# Side-chain replacements in a minibinder for a Megamonas DUF4376 protein

The target is a DUF4376 domain-containing protein from Megamonas.

Target sequence: MLQKEYLIKFNQDGSRENTYANLVHYNVKIDENNIETITNIVDNFDYQKCLDEGYEWVSNDDYQKLIGNYDGQEYIKTKNGFIPKPPYEPTLEELKKNKIKQAGELFAQKRDAIRWIKVDDVNIYGFDCSSEDITNFTAAYIGLTNNLTKNNTIFYKVWLTKDTKGIVSLNIDQMTTVYNTVRNSQFENYTWYEDIKNKINNCNTKEELQSIIIE

Starting binder sequence: SRRLTRKEARRAKLRRYLRGALARLGVEVPDDATIPELKAELRKALGKDRADSLISFAEEIAAQ

Here is the predicted structure of the unmutated complex.
Amino acid sequence: MLQKEYLIKFNQDGSRENTYANLVHYNVKIDENNIETITNIVDNFDYQKCLDEGYEWVSNDDYQKLIGNYDGQEYIKTKNGFIPKPPYEPTLEELKKNKIKQAGELFAQKRDAIRWIKVDDVNIYGFDCSSEDITNFTAAYIGLTNNLTKNNTIFYKVWLTKDTKGIVSLNIDQMTTVYNTVRNSQFENYTWYEDIKNKINNCNTKEELQSIIIE
Amino acid sequence: SRRLTRKEARRAKLRRYLRGALARLGVEVPDDATIPELKAELRKALGKDRADSLISFAEEIAAQ
């Protein structure tokens, strides 16, 4: 059994950085004293230079263990020998990034959500708040403020119930209430989003991060 | 077509590695030996465990 079947440099975390192999990059022969002797094969390859750079000899048995061919489990090198490659554990920074992404999705949902607004003593209507809806509403509101509409009202498509839409007539007081309500809710949502990002970024432990609730 | 060119290059590298290994073991093979035949000769010369290790390594570096 050859001890010099592979020539491997290991990363600081024990994973394999680079590998050279007997019969591919160099050739191993056993002399009459049972000593393994090395001949370089590939141009510009020098096994001694590799050793000087921290490469290590690895037997075929150890290589098979490292790559998972014996038990399906890859191994890493430590000062105490080969140990099973640890299961992936996300870093605090990866967990922060994921939680910020989650907060961003909720921000977008809240930004675009239908707002149910009491426009007078008796009427509550739902207003769509996508970017296009905000543009349409703003144009209608400007028209009212400039006295460009008959009787200072506009026709506007609203949710009458969660399942039905209809066209209603809205005056300037009602549209002002809608405008202020939407604007204030958007500001509150943006402020929440900036605050939650700051809370997430300021966490120093996974436990602190886990305690932050996105809702 | 570009993928087929890469695949052909990979197979050519693998063939070269396997033939080189057999030559260093002193095993003569026909010039037209197929990759399965080269693998079979390696298993015969090295035993299954060593040969399969070398084959897997050669496939990995050929794919680079």
């Amino acid at each position: 059994m050859l001890q010099k079947e592979y020539l491997i440099k290991f990363n600081q975390d024990g994973s394999r950085e680079n590998t050279y192999a007997n019969l591919v990059h160099y050739n191993v022969k056993i002399d009459e004293n049972n000593i393994e002797t090395i001949t370089n094969i590939v141009d510009n390859f020098d096994y001694q230079k590799c050793l000087d750079e921290g490469y290590e000899w690895v037997s075929n048995d150890d290589y098979q263990k490292l790559i998972g061919n014996y038990d399906g489990q890859e191994y890493i090198k430590t000062k105490n020998g080969f140990i099973p490659k640890p299961p992936y554990e996300p870093t605090l920074e990866e967990l922060k990034k994921n939680k910020i992404k989650q907060a961003g999705e909720l921000f977008a949902q809240k930004r675009d959500a239908i707002r149910w607004i009491k426009v007078d003593d008796v009427n509550i209507y739902g207003f769509d708040c996508s970017s296009e809806d905000i543009t349409n509403f703003t144009a209608a509101y400007i028209g009212l403020t400039n006295n460009l509409t008959k009787n200072n009202t506009i026709f506007y498509k609203v949710w009458l119930t969660k399942d039905t839409k209809g066209i209603v007539s809205l005056n300037i007081d009602q549209m002002t209430t809608v405008y202020n309500t939407v604007r204030n809710s958007q500001f509150e949502n943006y402020t929440w989003y900036e605050d939650i990002k700051n809370k997430i970024n300021n966490c120093n432990t996974k436990e602190e991060l886990q305690s932050i609730i996105i809702e | 077509s570009r993928r087929l060119t890469r695949k052909e290059a990979r197979r050519a590298k693998l063939r070269r590695y396997l033939r080189g290994a057999l030559a260093r073991l002193g095993v003569e093979v026909p010039d037209d030996a197929t990759i399965p035949e080269l693998k079979a000769e390696l298993r015969k010369a090295l035993g299954k465990d060593r040969a399969d290790s070398l084959i897997s390594f050669a496939e990995e570096i050929a794919a680079q």

All structures here are computed, and variants are judged by predicted interface scores, not by measured affinities.

## Helix 3 and the target's strands

The first variant, R50N, makes predicted affinity fall sharply. In the starting design, which is the initial baseline, R50 forms a salt bridge with target E5. Asparagine is shorter and uncharged, so it cannot make that ion pair, and the variant has no reliable pose on the target.

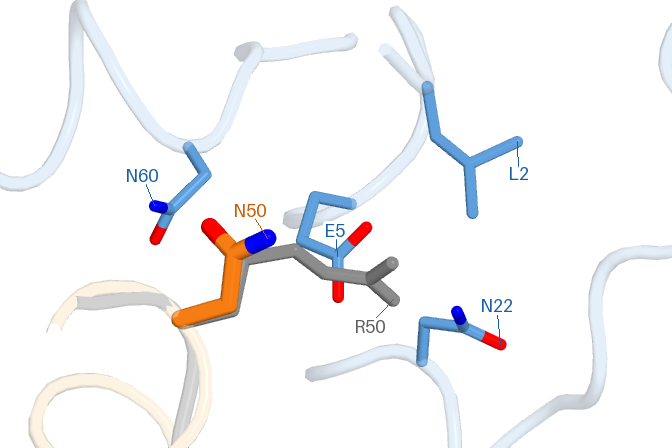
R50N overlaid on the baseline pose, with the old side chain gray, the new one orange, and target L2, E5, N22 and N60 blue. In every panel, a dashed line is a polar contact in that particular model; the text follows the consensus of the predictions, so the two can differ.

F57G is far inferior by the score. The binder's phenyl ring lies against target Y6, T19, Y20, A21, V24 and H25. Glycine removes this broad contact and also tends to destabilize helices. Either effect could explain why the binding mode becomes uncertain.

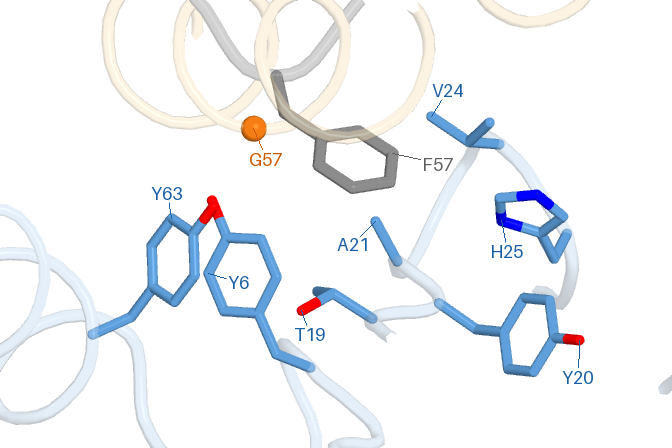
F57G with target Y6, T19, Y20, A21, V24, H25 and Y63.

## The target's L23 loop and the nearby N60 helix

With G20F, predicted affinity falls. G20, in binder helix 1, only grazes target L23. A phenyl ring might add hydrophobic contact, but no dependable pose emerges, perhaps because there is too little room for it.

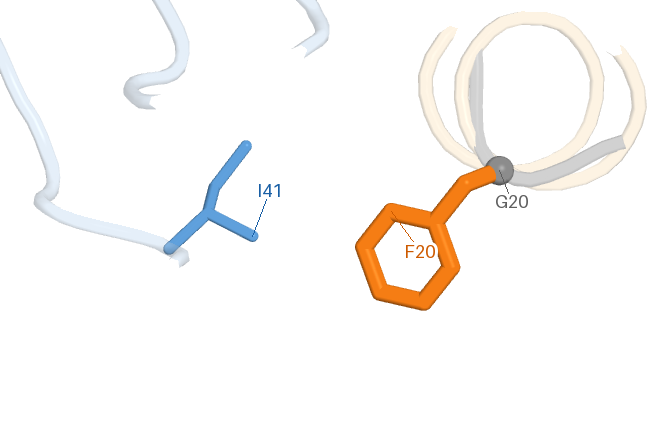
G20F overlaid on the baseline pose, with target I41.

Y17L/R24F scores far below the baseline. In binder helix 1, Y17 rests on target V24, while R24 hydrogen-bonds to the backbone of target L23 and lies against L23, N27 and I41. Leucine has less reach than tyrosine, and phenylalanine cannot donate that hydrogen bond. The complex becomes uncertain, and the two effects cannot be separated.

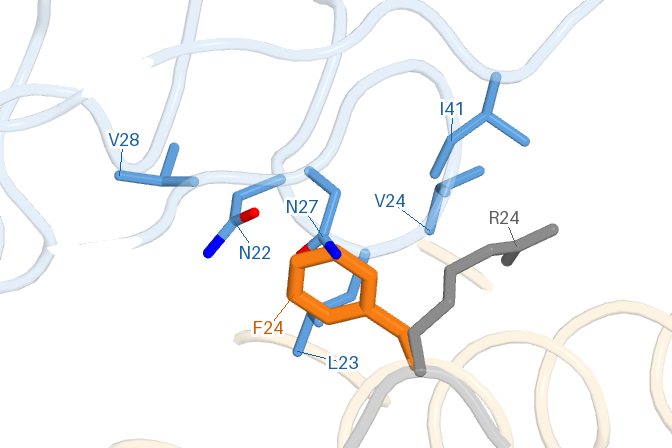
R24F overlaid on the baseline pose, with target N22, L23, V24, N27, V28 and I41.

S53R brings a large fall in predicted affinity. The small serine in binder helix 3 hydrogen-bonds to target Y6, N60 and Q64. Arginine is also polar, but is probably too long for this close-fitting site, and the variant cannot be placed with confidence.

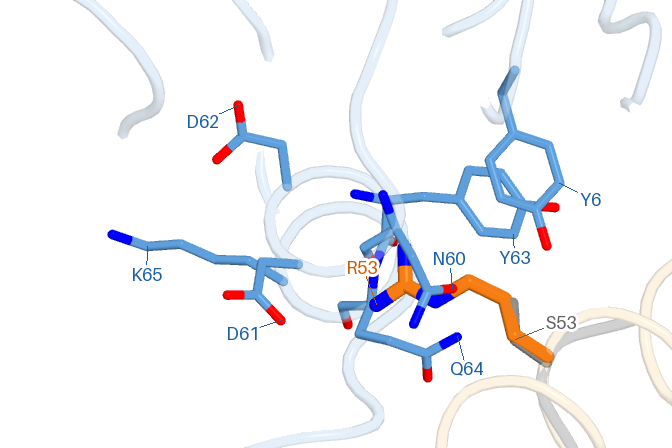
S53R overlaid on the baseline pose, with target Y6 and N60 through K65.

A21W is much inferior by the score. Binder A21, in helix 1, sets its methyl group against target L23. No trustworthy pose is found with tryptophan, which suggests that the indole ring crowds the loop.

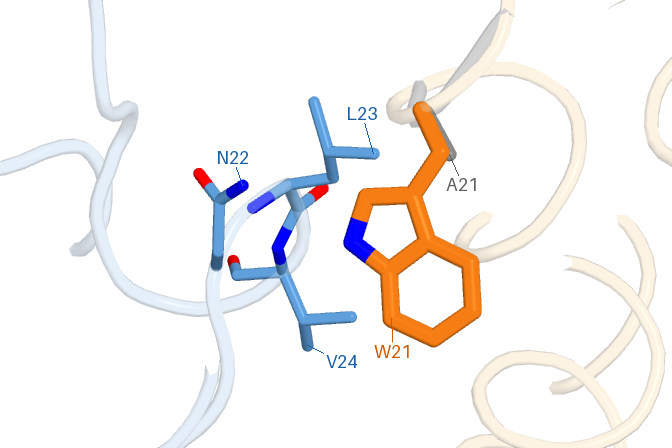
A21W overlaid on the baseline pose, with target N22, L23 and V24.

Predicted affinity also falls with A21E, though less steeply. The pose is again unresolved. Glutamate adds bulk and would bring a charge beside the hydrophobic target L23. Both replacements at this position are consistent with a space suited to a small side chain.

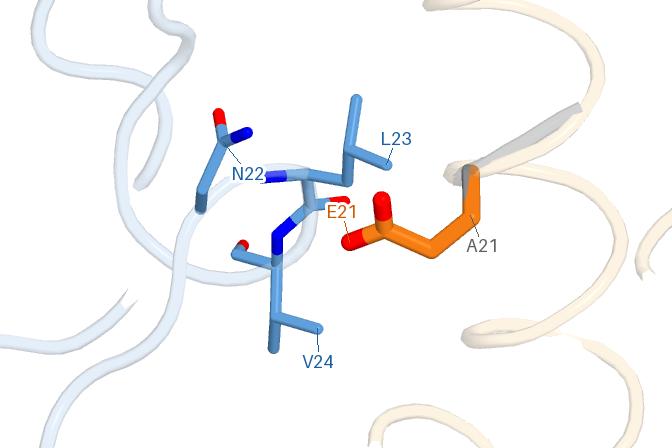
A21E overlaid on the baseline pose, with target N22, L23 and V24.

For S53A/L54A, predicted affinity drops steeply. These replacements in helix 3 remove the hydroxyl that served target Y6, N60 and Q64, together with the leucine that covered target L23. Alanine suits a helix but can fill neither role. No convincing pose remains, and either loss could be responsible.

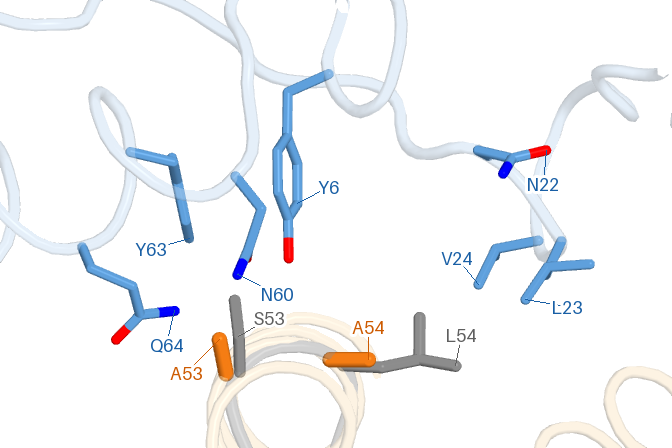
S53A/L54A overlaid on the baseline pose, with target Y6, N22, L23, V24, N60, Y63 and Q64.

## The junction of binder helices 2 and 3

D49S makes predicted affinity rise sharply. D49, early in helix 3, has no persistent contact with the target, whereas serine hydrogen-bonds to target N60. The neighboring binder R50 also gains packing against target Y6 and a hydrogen bond to the backbone of target N22. A small, neutral side chain may let this end of the helix settle more closely. The variant becomes the baseline.

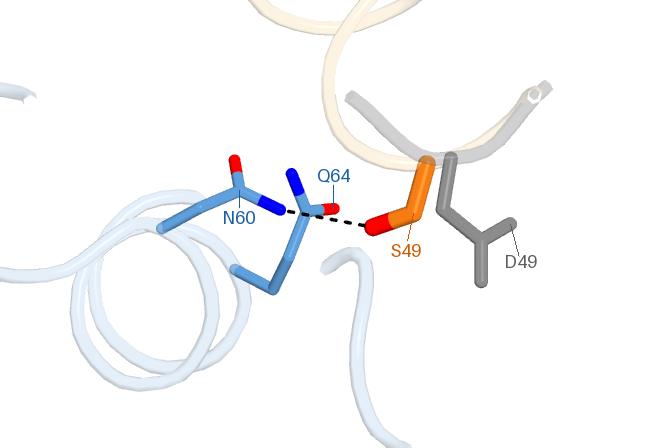
D49S with target N60 and Q64.

L46R/I61M is superior by the score. L46, in binder helix 2, lies against target L23. Arginine keeps that contact, presumably through its aliphatic stem, and adds a salt bridge to target E5. In helix 3, I61 brushes target V24 and H25, while methionine brushes only H25. Meanwhile, binder R50 loses its packing against target E5 and its contacts with Y6, but keeps its salt bridge.

The added ion pair is a plausible source of the gain, although neither replacement is tested alone. Both pass into the baseline.

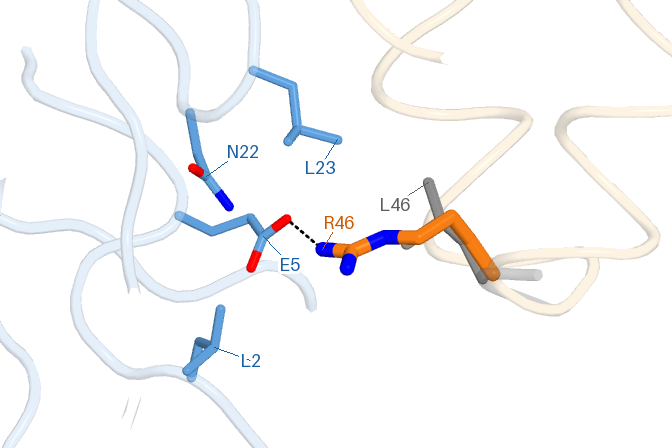
L46R with target L2, E5, N22 and L23.

## Charged and polar contacts of helices 3 and 1

E60K causes a large fall in predicted affinity. Binder E60, near the end of helix 3, forms a salt bridge with target R16. Lysine would put like charges together, and this repulsion probably explains the lack of a reliable pose.

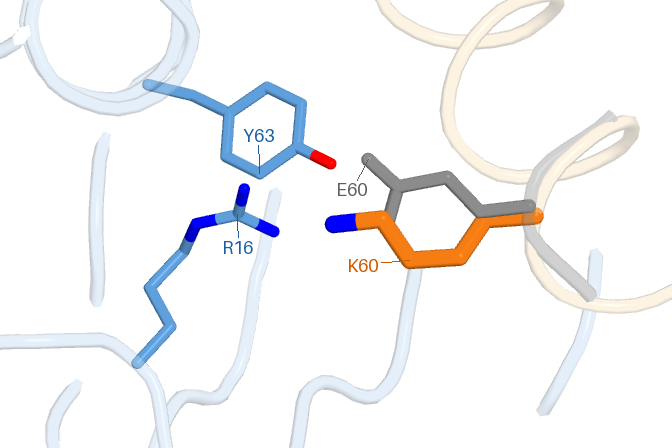
E60K overlaid on the baseline pose, with target R16 and Y63.

By the score, L25Y/R50K is far inferior. Binder L25, in helix 1, touches target L23, while binder R50 pairs with target E5 and rests on N60. Tyrosine is bulkier than leucine, and lysine keeps the charge of arginine but lacks its flat, hydrogen-bonding guanidinium group. The pose becomes uncertain, and this variant cannot show whether lysine alone would be tolerated.

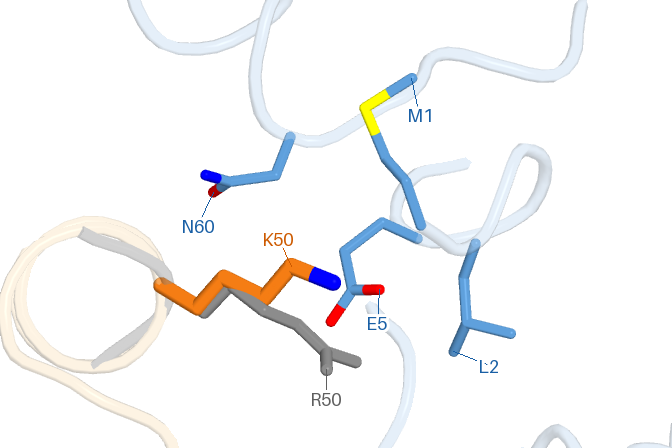
R50K overlaid on the baseline pose, with target M1, L2, E5 and N60.

S49D/F57Y leaves predicted affinity essentially unchanged. Restoring aspartate at binder position 49 removes the hydrogen bond to target N60 but preserves a backbone hydrogen bond to target Q64. Binder Y57 keeps the phenylalanine's packing, adds contact with target Y63 and hydrogen-bonds to the backbone of target T19.

A gain at 57 may offset a loss at 49, or serine may matter less in this baseline than it did earlier. The baseline retains S49 and F57.

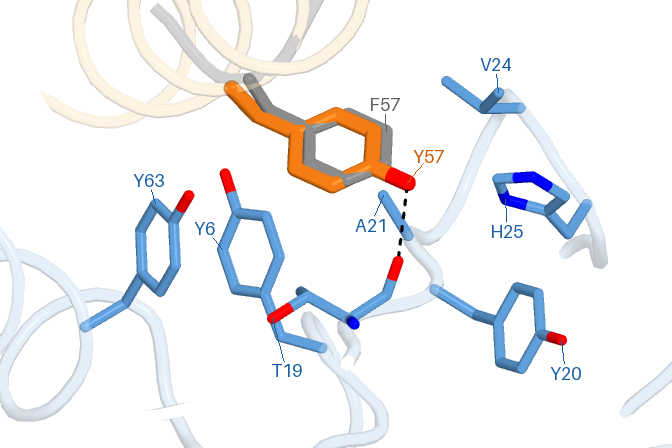
F57Y with target Y6, T19, Y20, A21, V24, H25 and Y63.

With R24N, predicted affinity rises. Asparagine in binder helix 1 preserves the hydrogen bond to the backbone of target L23 and the contact with target I41, while giving up arginine's packing against L23. The contacts alone do not explain the gain, although a shorter side chain may sacrifice less flexibility in making the same bond. N24 joins the baseline.

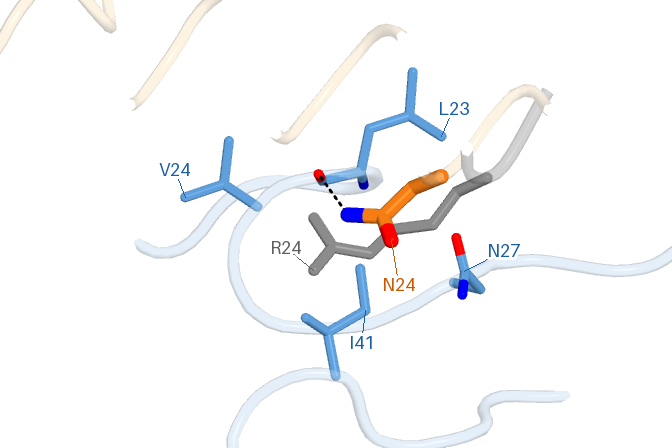
R24N with target L23, V24, N27 and I41.

R50V lowers predicted affinity. Valine still touches target N60 but cannot form the salt bridge with target E5. Binder R46 also loses its packing against target L23, and binder S53 its packing against target Y6. As with R50N, losing the ion pair is a likely cause. The pose survives here, possibly because this baseline has additional support from R46 and S49.

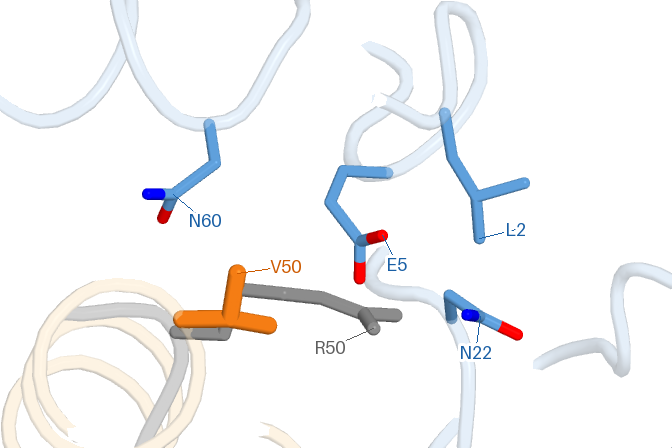
R50V with target L2, E5, N22 and N60.

## The resulting interface

The best design carries R24N/L46R/D49S/I61M. It is far superior to the start by the score, and its interface is predicted with confidence.

Final binder sequence: SRRLTRKEARRAKLRRYLRGALANLGVEVPDDATIPELKAELRKARGKSRADSLISFAEEMAAQ

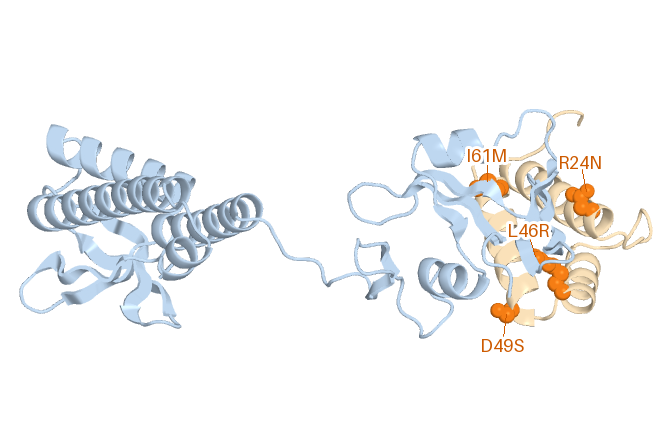
The whole final complex, with the target pale blue, the binder pale orange, and side chains that differ from the start as orange spheres.

The predictions favor an aromatic ring at binder position 57, covering the target surface around Y6, T19, V24 and H25. Phenylalanine serves, and tyrosine appears compatible. Around target L23 and V24, the best design keeps Y17, L25 and L54, though none is tested alone. Binder positions 20 and 21 do best as glycine and alanine, and asparagine at 24 offers a compact hydrogen-bond donor to the target backbone.

Facing target N60 and Q64, the predictions favor serine at binder positions 49 and 53. They also favor complementary charges, with arginines at 46 and 50 meeting target E5 and glutamate at 60 meeting target R16. The changes to avoid are added bulk at 20, 21 or 53, loss of the ring at 57, a neutral side chain at 50, and a positive charge at 60.